The target is a type II toxin-antitoxin system RelE/ParE family toxin.

Target sequence: MYELKFDKNAADFLNKLEKEDKERIWDKLQQCKLNPFHFLEHLEDIEGFKLRVGDYRVVVDVDRTNNILHILKIGHRKNIYEN

Starting nanobody, numbered sequentially along the chain: QVQLQESGGGLVAAGGSLRLSCAASGNLYALLIMGWYRQAPGKERELVASITLLGSAGYADSVKGRFTISRDNAKNTVYLAMASLKPEDTAVYYCAASDTFSGSDSYLLEEFYSYWGQGTQVTVSS

A model of the two together, with the target as the first chain:
């Protein structure tokens, strides 16, 4: 089973969401801890993964050595890849 | 390097109230769990209260209904509001935190916390 670790900006974004959306994302991340590669999709041009939760996208780095899912970025699907 | 700095301890009469604060700095990742432990002379350190990033709180039975944990994520700070204080609450209170989260009840376990403050003394007189 994996542990979660959040970049500060990802946590900040999550905490600004309405309760229902933040809980949906949090609950989906708990499911990812049990079977991450079932839910995660490879990013095409860079190393890393994404998780889809409704209109949101979560950028994830998987540390298999330490069993850690690093939550690098959370954003709206239209905004997540800008920047 | 992560630093936890407690404040707000002191001497208070039984039945009184006190509010502890703990400011975190130097953390590279979000602190997913923050909490308070206490250690009275001659006793083992025990959990008082803990709180997740999303605000889910847990309490020791001995303080339920009297103590409230809260956090301000923008200030990277956790608080412990203590009411109806008893002499039995006299202890050094330690702030603790972790930047990892493994599951539902893991945040209640002392070994889960990687970062600890130096402690602040709370003394409740009769």
């Amino acid at each position: 089973m994996y542990e979660l670790k959040f970049d500060k900006n990802a946590a900040d974004f999550l905490n600004k969401l309405e309760k229902e959306d933040k809980e949906r994302i949090w609950d989906k991340l708990q499911q990812c801890k049990l079977n991450p590669f079932h839910f995660l999709e490879h990013l095409e041009d860079i190393e890393g993964f994404k998780l889809r939760v409704g209109d949101y996208r979560v950028v994830v780095d998987v540390d298999r050595t330490n069993n850690i899912l690093h939550i690098l970025k959370i954003g709206h699907r239209k905004n997540i890849y800008e920047n | 390097q992560v630093q936890l700095q407690e404040s707000g301890g002191g001497l208070v009469a039984a039945g009184g109230s006190l509010r502890l604060s703990c400011a975190a700095s130097g953390n590279l990742y979000a602190l997913l769990i923050m909490g308070w432990y206490r250690q009275a002379p001659g006793k083992e350190r025990e959990l008082v209260a803990s709180i997740t990033l999303l605000g889910s709180a847990g309490y020791a039975d001995s303080v339920k209904g009297r103590f409230t944990i809260s956090r301000d994520n923008a200030k990277n700070t956790v608080y412990l509001a203590m009411a109806s204080l008893k002499p039995e609450d006299t202890a050094v209170y330690y702030c603790a935190a972790s930047d990892t989260f493994s599951g539902s009840d893991s945040y209640l376990l002392e070994e889960f916390y990687s970062y600890w403050g130096q402690g602040t003394q709370v003394t409740v007189s009769s």

Every structure and binding verdict here comes from computation rather than experiment.

The first variant made the swap Asp99→Thr in the binder's CDR3, where the aspartate only grazed the target's Leu4 and Lys5. The swap left the nanobody a far weaker predicted binder than the starting design, which remained the incumbent. No reliable pose emerged. Such faint contacts do not explain the loss, though the aspartate may have helped shape its loop.

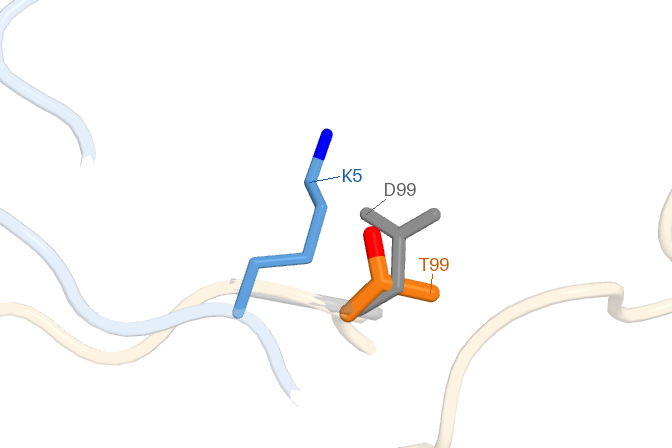
Asp99→Thr near the target's Lys5, with the old side chain in gray, the new one in orange and target residues in blue. Throughout, dashed lines are the polar contacts of just the one model drawn; some don't hold up in repeat predictions, and the text doesn't count them.

Next came Ala30→Ile in CDR1, where the alanine formed a backbone-to-backbone hydrogen bond with Phe6, on a strand of the target. The bottom line was much poorer predicted binding, and the swap was dropped. The complex could not be modelled with confidence. Backbone pairing demands a close approach, which a bulky, branched side chain may have obstructed.

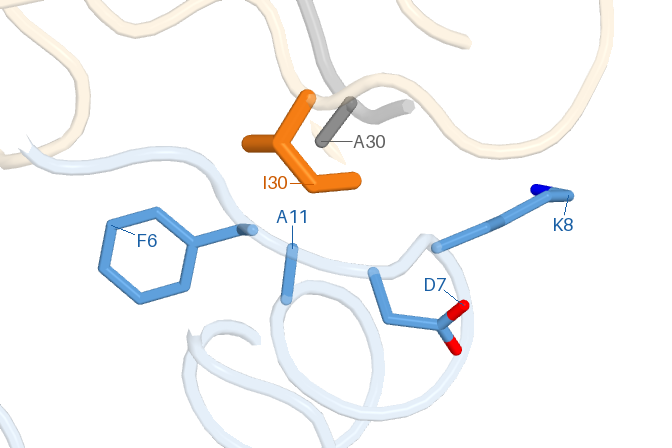
Ala30→Ile beside the target's Phe6, Asp7, Lys8 and Ala11.

Leu53→Tyr in CDR2 was paired with Thr100→Asn in CDR3. The leucine brushed the target's Ala11 and Asn15, while the threonine packed against the target's Glu3 and hydrogen-bonded to it. The modelled interface was plausibly far less stable, so neither swap was kept. With two changes and no dependable pose, the loss could not be assigned to either.

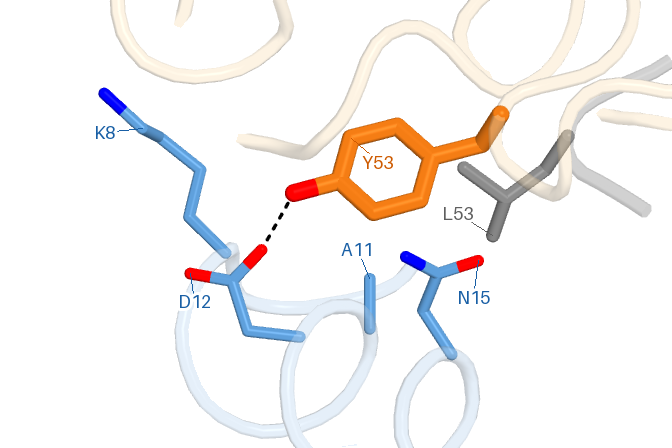
Leu53→Tyr near the target's Lys8, Ala11, Asp12 and Asn15.

Leu53→Thr then changed the same leucine alone, at its light contact with the target's helical residues Ala11 and Asn15. Predicted affinity was severely compromised, and the incumbent stood. No convincing pose was found. Threonine is shorter and more polar, which suggested that leucine's hydrophobic bulk mattered more than its sparse contacts implied.

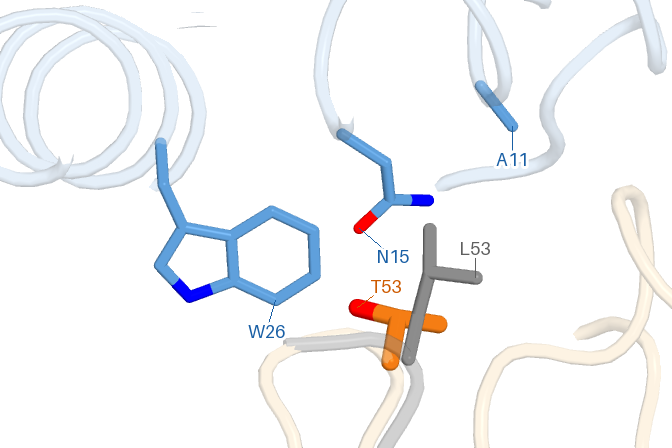
Leu53→Thr, laid onto the earlier design's pose, with the target's Ala11, Asn15 and Trp26.

Leu54→Ile altered a CDR2 residue that packed against Leu14, Lys22 and Trp26 on the target's helices. Bearing this swap, the binder was predicted to bind more strongly, and it became the incumbent. Ile54 kept those partners and added the target's Glu23, while the neighboring Leu53 gained packing against Phe6 and Trp26. Branching closer to the backbone probably seated the loop better on this largely nonpolar patch without sacrificing hydrophobicity.

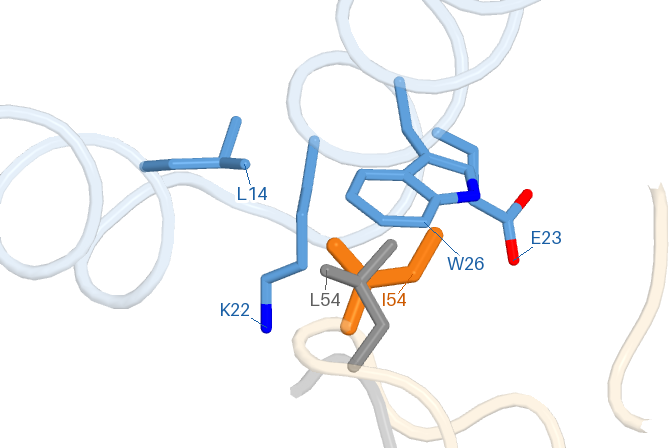
Leu54→Ile among the target's Leu14, Lys22, Glu23 and Trp26.

The same exchange was tried in CDR1 as Leu28→Ile, where the leucine made only glancing contact with the target's Lys8. It left the nanobody an about equally good predicted binder and was not adopted. Ile28 touched Lys8 just as lightly, so side-chain shape apparently mattered little at this edge of the interface.

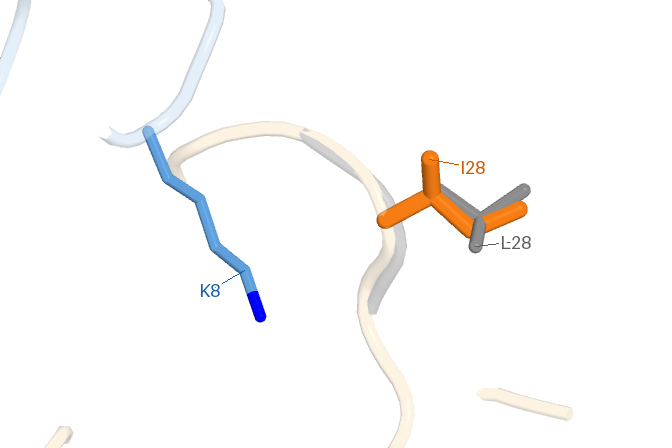
Leu28→Ile next to the target's Lys8.

Another variant combined Tyr29→Asn in CDR1 with Ile54→Met. The tyrosine lay against the target's Lys5 and Phe6, and the isoleucine against Leu14, Lys22, Glu23 and Trp26. The net result was far poorer predicted binding, and both swaps were discarded. No trustworthy pose remained. Losing a broad aromatic surface or trading a compact side chain for a flexible one could each have been responsible.

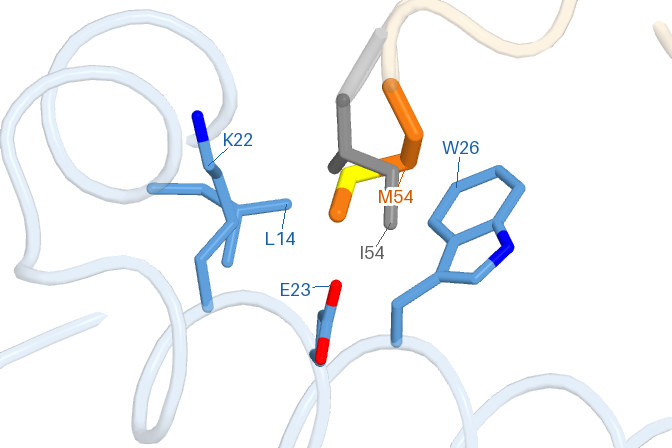
Ile54→Met with the target's Leu14, Lys22, Glu23 and Trp26.

Ala30→Asp returned to the alanine whose backbone paired with the target's Phe6. The computed interface was plausibly much less stable, and alanine stayed. As with isoleucine, the binder found no confident placement. That both a hydrophobic and a charged replacement fared badly pointed to limited room, and aspartate may also have paid a price for burying its charge.

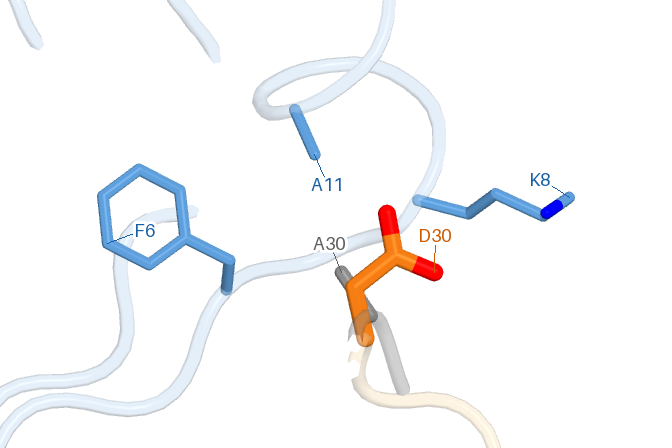
Ala30→Asp near the target's Phe6, Lys8 and Ala11.

Leu32→Asp in CDR1 came together with Gly103→Glu in CDR3. The leucine packed on the target's Leu4 and Phe6, and the glycine skimmed Lys33. Predicted affinity was compromised, so the incumbent held. Asp32 made no steady contact, while Glu103 rested against the target's Gln30.

Elsewhere, the binder gained hydrogen bonds from Tyr29 to His70 and from the Ile54 backbone to Lys22, plus packing of Ala30 on Phe6. It lost the packing of Leu53 on Trp26 and the hydrogen bonds from Asn73 to Asn15 and from Thr100 to Glu3. A charge facing two hydrophobic residues was a likely cause, though neither swap was tested alone.

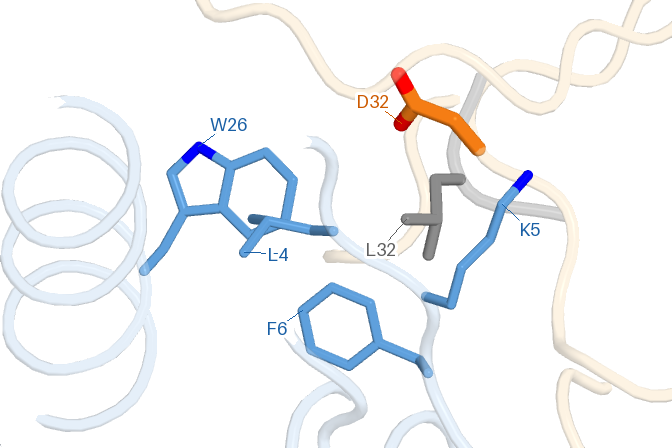
Leu32→Asp facing the target's Leu4, Lys5, Phe6 and Trp26.

Ile54→Glu was then joined with Phe101→Trp in CDR3. The isoleucine occupied its patch around the target's Leu14 and Trp26, while the phenylalanine packed on Trp26 and Gln30 and paired its backbone with Leu4. With these swaps, the binder was expected to bind far less strongly, and neither was retained. The pose became uncertain. A charge on a nonpolar surface, an oversized ring, or both may have disrupted the fit around Trp26.

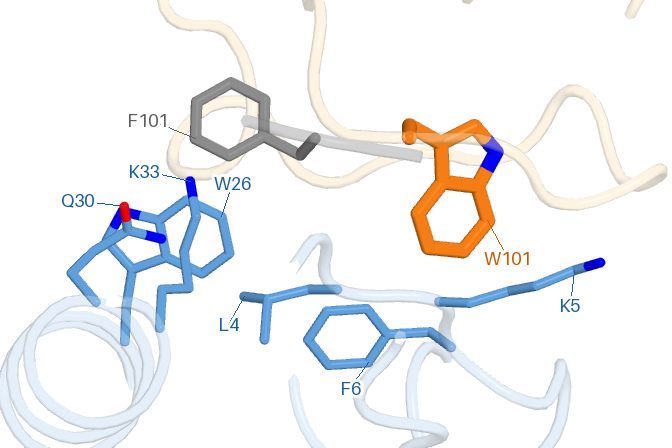
Phe101→Trp near the target's Leu4, Phe6, Trp26, Gln30 and Lys33.

Leu53→Ala shortened a side chain that, in the incumbent, packed against the target's Phe6, Ala11 and Trp26. This left a weaker predicted binder, and leucine was kept. Ala53 managed only a faint touch on the target's Asn15. A methyl group was presumably too short to reach the aromatic rings.

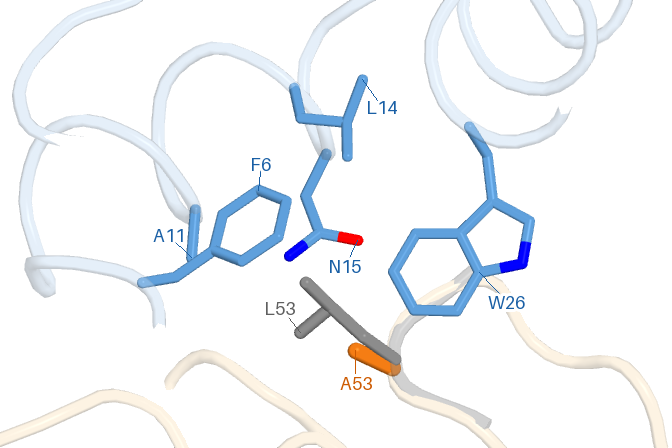
Leu53→Ala with the target's Phe6, Ala11, Leu14, Asn15 and Trp26.

Thr100→Tyr replaced the threonine that both packed on and hydrogen-bonded to the target's Glu3. The verdict was poorer predicted binding, and the incumbent was unchanged. Tyr100 still packed on Glu3 but made no hydrogen bond. The binder's Phe101 also lost its backbone bond to Leu4, and Ser102 its packing on Glu3. Tyrosine probably carried its hydroxyl too far out to stand in for threonine's.

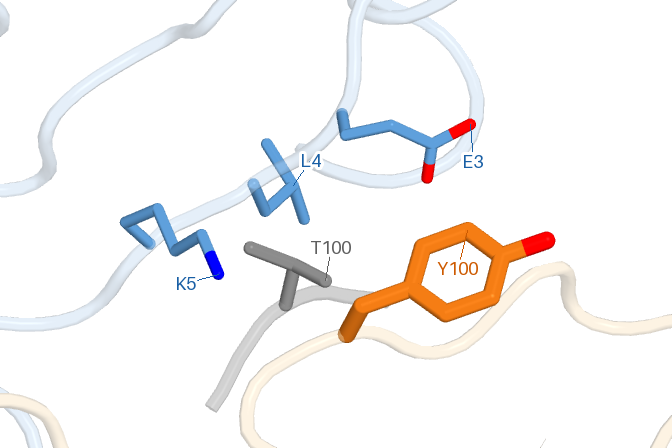
Thr100→Tyr beside the target's Glu3, Leu4 and Lys5.

Ile33→Leu changed a CDR1 residue with no steady target contact. The modelled interface was plausibly more stable afterward, and this variant became the incumbent. Leu33 made no steady contact either, so the gain had no direct explanation. Altered packing inside the nanobody might have helped position the binding loops.

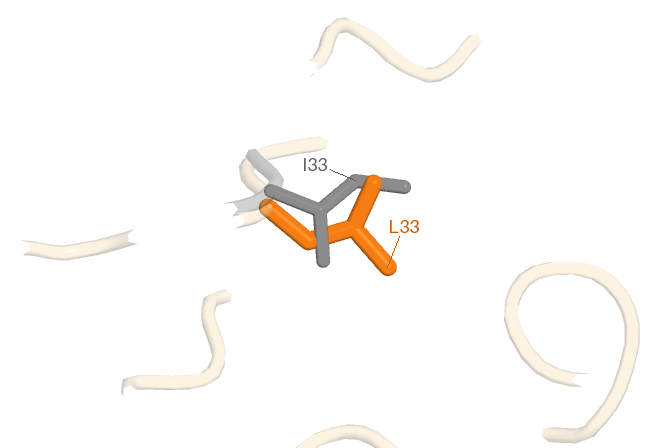
Ile33→Leu, with no target residue close enough to be drawn.

Gly58→Val added a side chain at a CDR2 position that also lay clear of the target. Predicted affinity improved, and the swap was carried forward. Val58 stayed out of contact, leaving the reason open. Valine allows fewer backbone conformations than glycine and may have steadied CDR2.

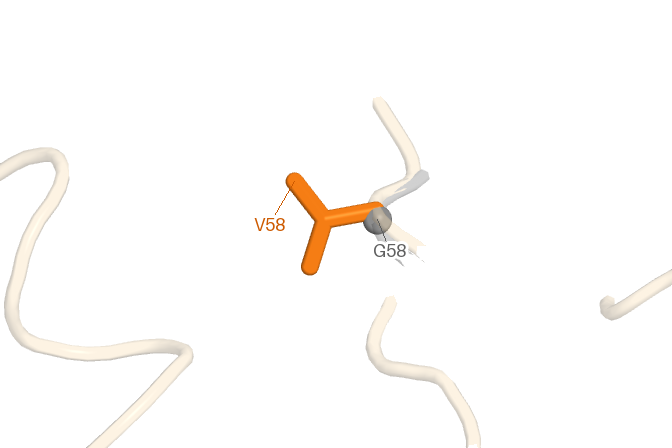
Gly58→Val, with no target residue near enough to appear.

Leu53→Ile was combined with Phe112→Glu in CDR3. The leucine now packed against the target's Phe6, Ala11, Asn15 and Trp26, whereas the phenylalanine had no lasting target contact. Carrying both swaps, the binder was predicted to bind more strongly and took over as the incumbent. Ile53 packed only on Trp26, Glu112 stayed off the target, and Ile54 lost its contact with Glu23. This thinner set of contacts did not account for the gain, and neither swap could be credited alone.

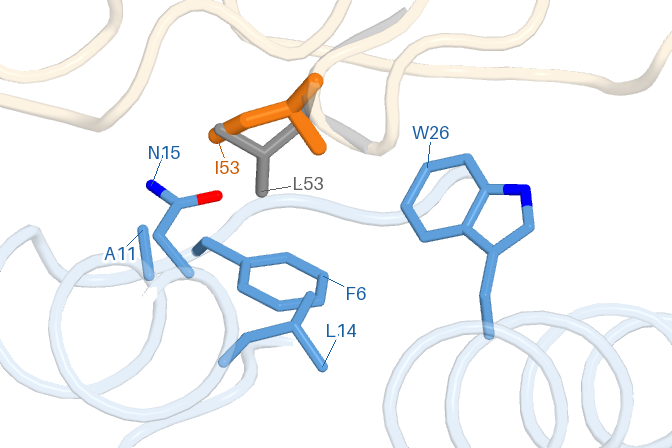
Leu53→Ile among the target's Phe6, Ala11, Leu14, Asn15 and Trp26.

Ile53→Asn put an amide where the isoleucine rested on the target's Trp26. It left the nanobody a much weaker predicted binder and was set aside. No reliable pose was obtained. Like threonine before it, this small polar residue was probably a poor partner for the tryptophan ring.

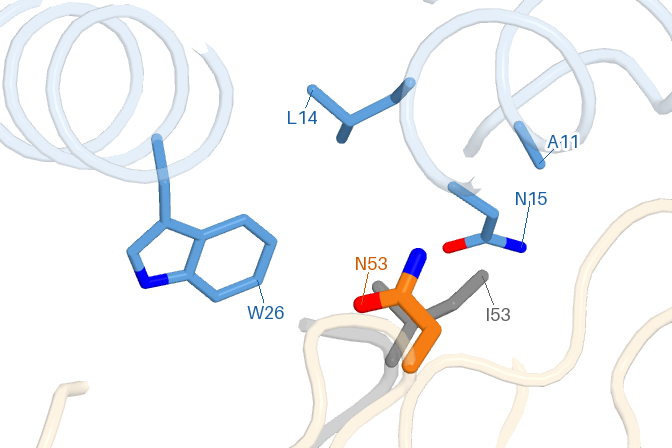
Ile53→Asn near the target's Ala11, Leu14, Asn15 and Trp26.

Thr100→Tyr was tried again on the updated incumbent, whose threonine still packed on and hydrogen-bonded to the target's Glu3. The upshot was poorer predicted binding, and threonine stayed. Tyr100 once more kept the packing without the hydrogen bond. That loss was common to both attempts, making it the likelier cause.

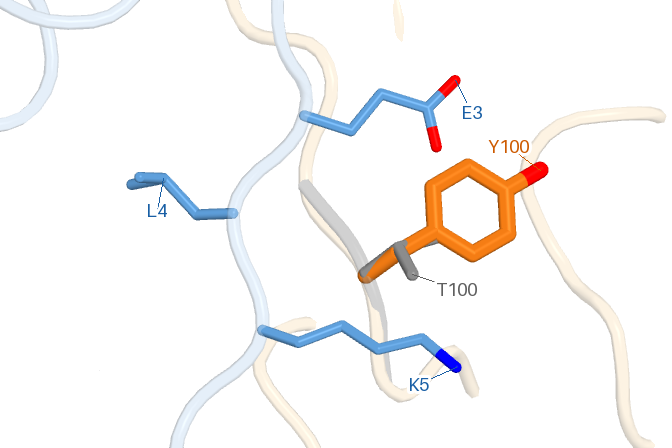
Thr100→Tyr in the updated design, with the target's Glu3, Leu4 and Lys5.

Ile54→Leu, a reversion, was paired with Ser56→Gly in CDR2. The isoleucine packed on the target's Leu14, Lys22 and Trp26, and the serine had no steady partner on the target. The predicted interface was plausibly far less stable, and both swaps were rejected. Leu54 touched the same residues and Gly56 made no steady contact, so contacts alone did not explain the drop. It agreed with the earlier preference for isoleucine, but glycine may also have loosened the loop.

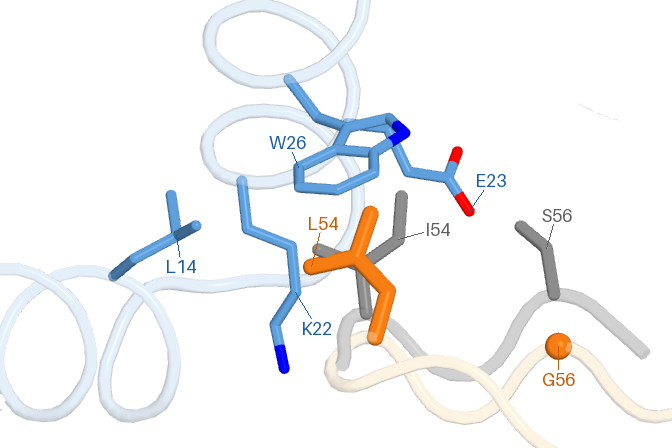
Ile54→Leu and Ser56→Gly with the target's Leu14, Lys22, Glu23 and Trp26.

Ile53→His placed a polar ring at the position that packed on the target's Trp26. Predicted affinity was compromised, and the incumbent was retained. His53 instead packed on the target's Ala11 and Asn15 and hydrogen-bonded to Asn15. The new bond apparently did not repay the loss of hydrophobic contact with Trp26.

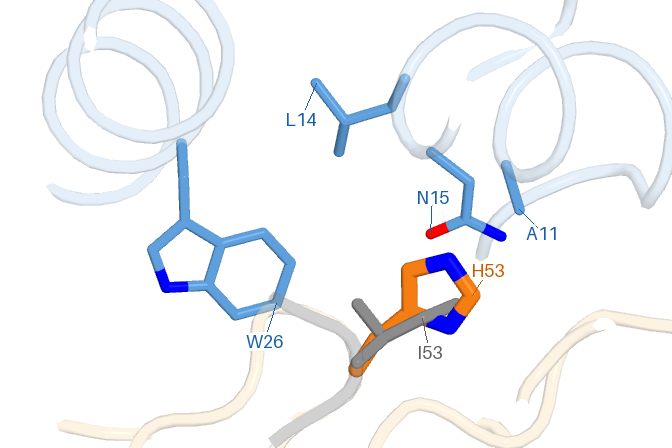
Ile53→His beside the target's Ala11, Leu14, Asn15 and Trp26.

The best design overall carried Ile33→Leu, Leu53→Ile, Leu54→Ile, Gly58→Val and Phe112→Glu. It was predicted to bind far better than the starting nanobody, with a confidently modelled interface.

Final sequence: QVQLQESGGGLVAAGGSLRLSCAASGNLYALLLMGWYRQAPGKERELVASITIIGSAVYADSVKGRFTISRDNAKNTVYLAMASLKPEDTAVYYCAASDTFSGSDSYLLEEEYSYWGQGTQVTVSS

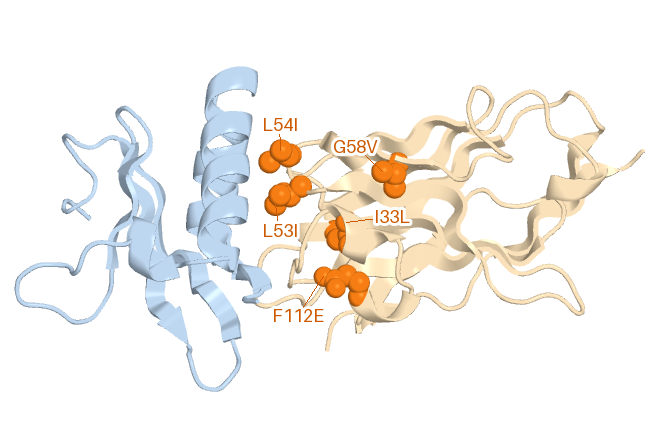
The whole final complex, with the target in pale blue, the binder in pale orange and side chains that differ from the start as orange spheres.

Against this target, the predictions favored close backbone pairing with its N-terminal strand, from the binder's Ala30 to Phe6 and from Phe101 to Leu4. Position 30 did best small, and position 100 with a short hydroxyl-bearing side chain bonded to Glu3. Tyr29 and Leu32 covered the strand with aromatic and aliphatic surface, though they were changed only in paired swaps. Hydrogen bonds from the binder's Asn27, Asn73 and Ser102 to the target's Lys8, Asn15 and Lys33, respectively, completed the interface.

On the helices, the predictions favored hydrophobic side chains around the target's Trp26: leucine or isoleucine at binder position 53, isoleucine at 54, and the original phenylalanine at 101. They disfavored larger residues at 30, small or polar ones at 53, tyrosine at 100, threonine in place of Asp99, and variants that put acids at 32 or 54. They also favored Leu33 and Val58, which made no steady target contact, so positions behind the binding surface were worth exploring too.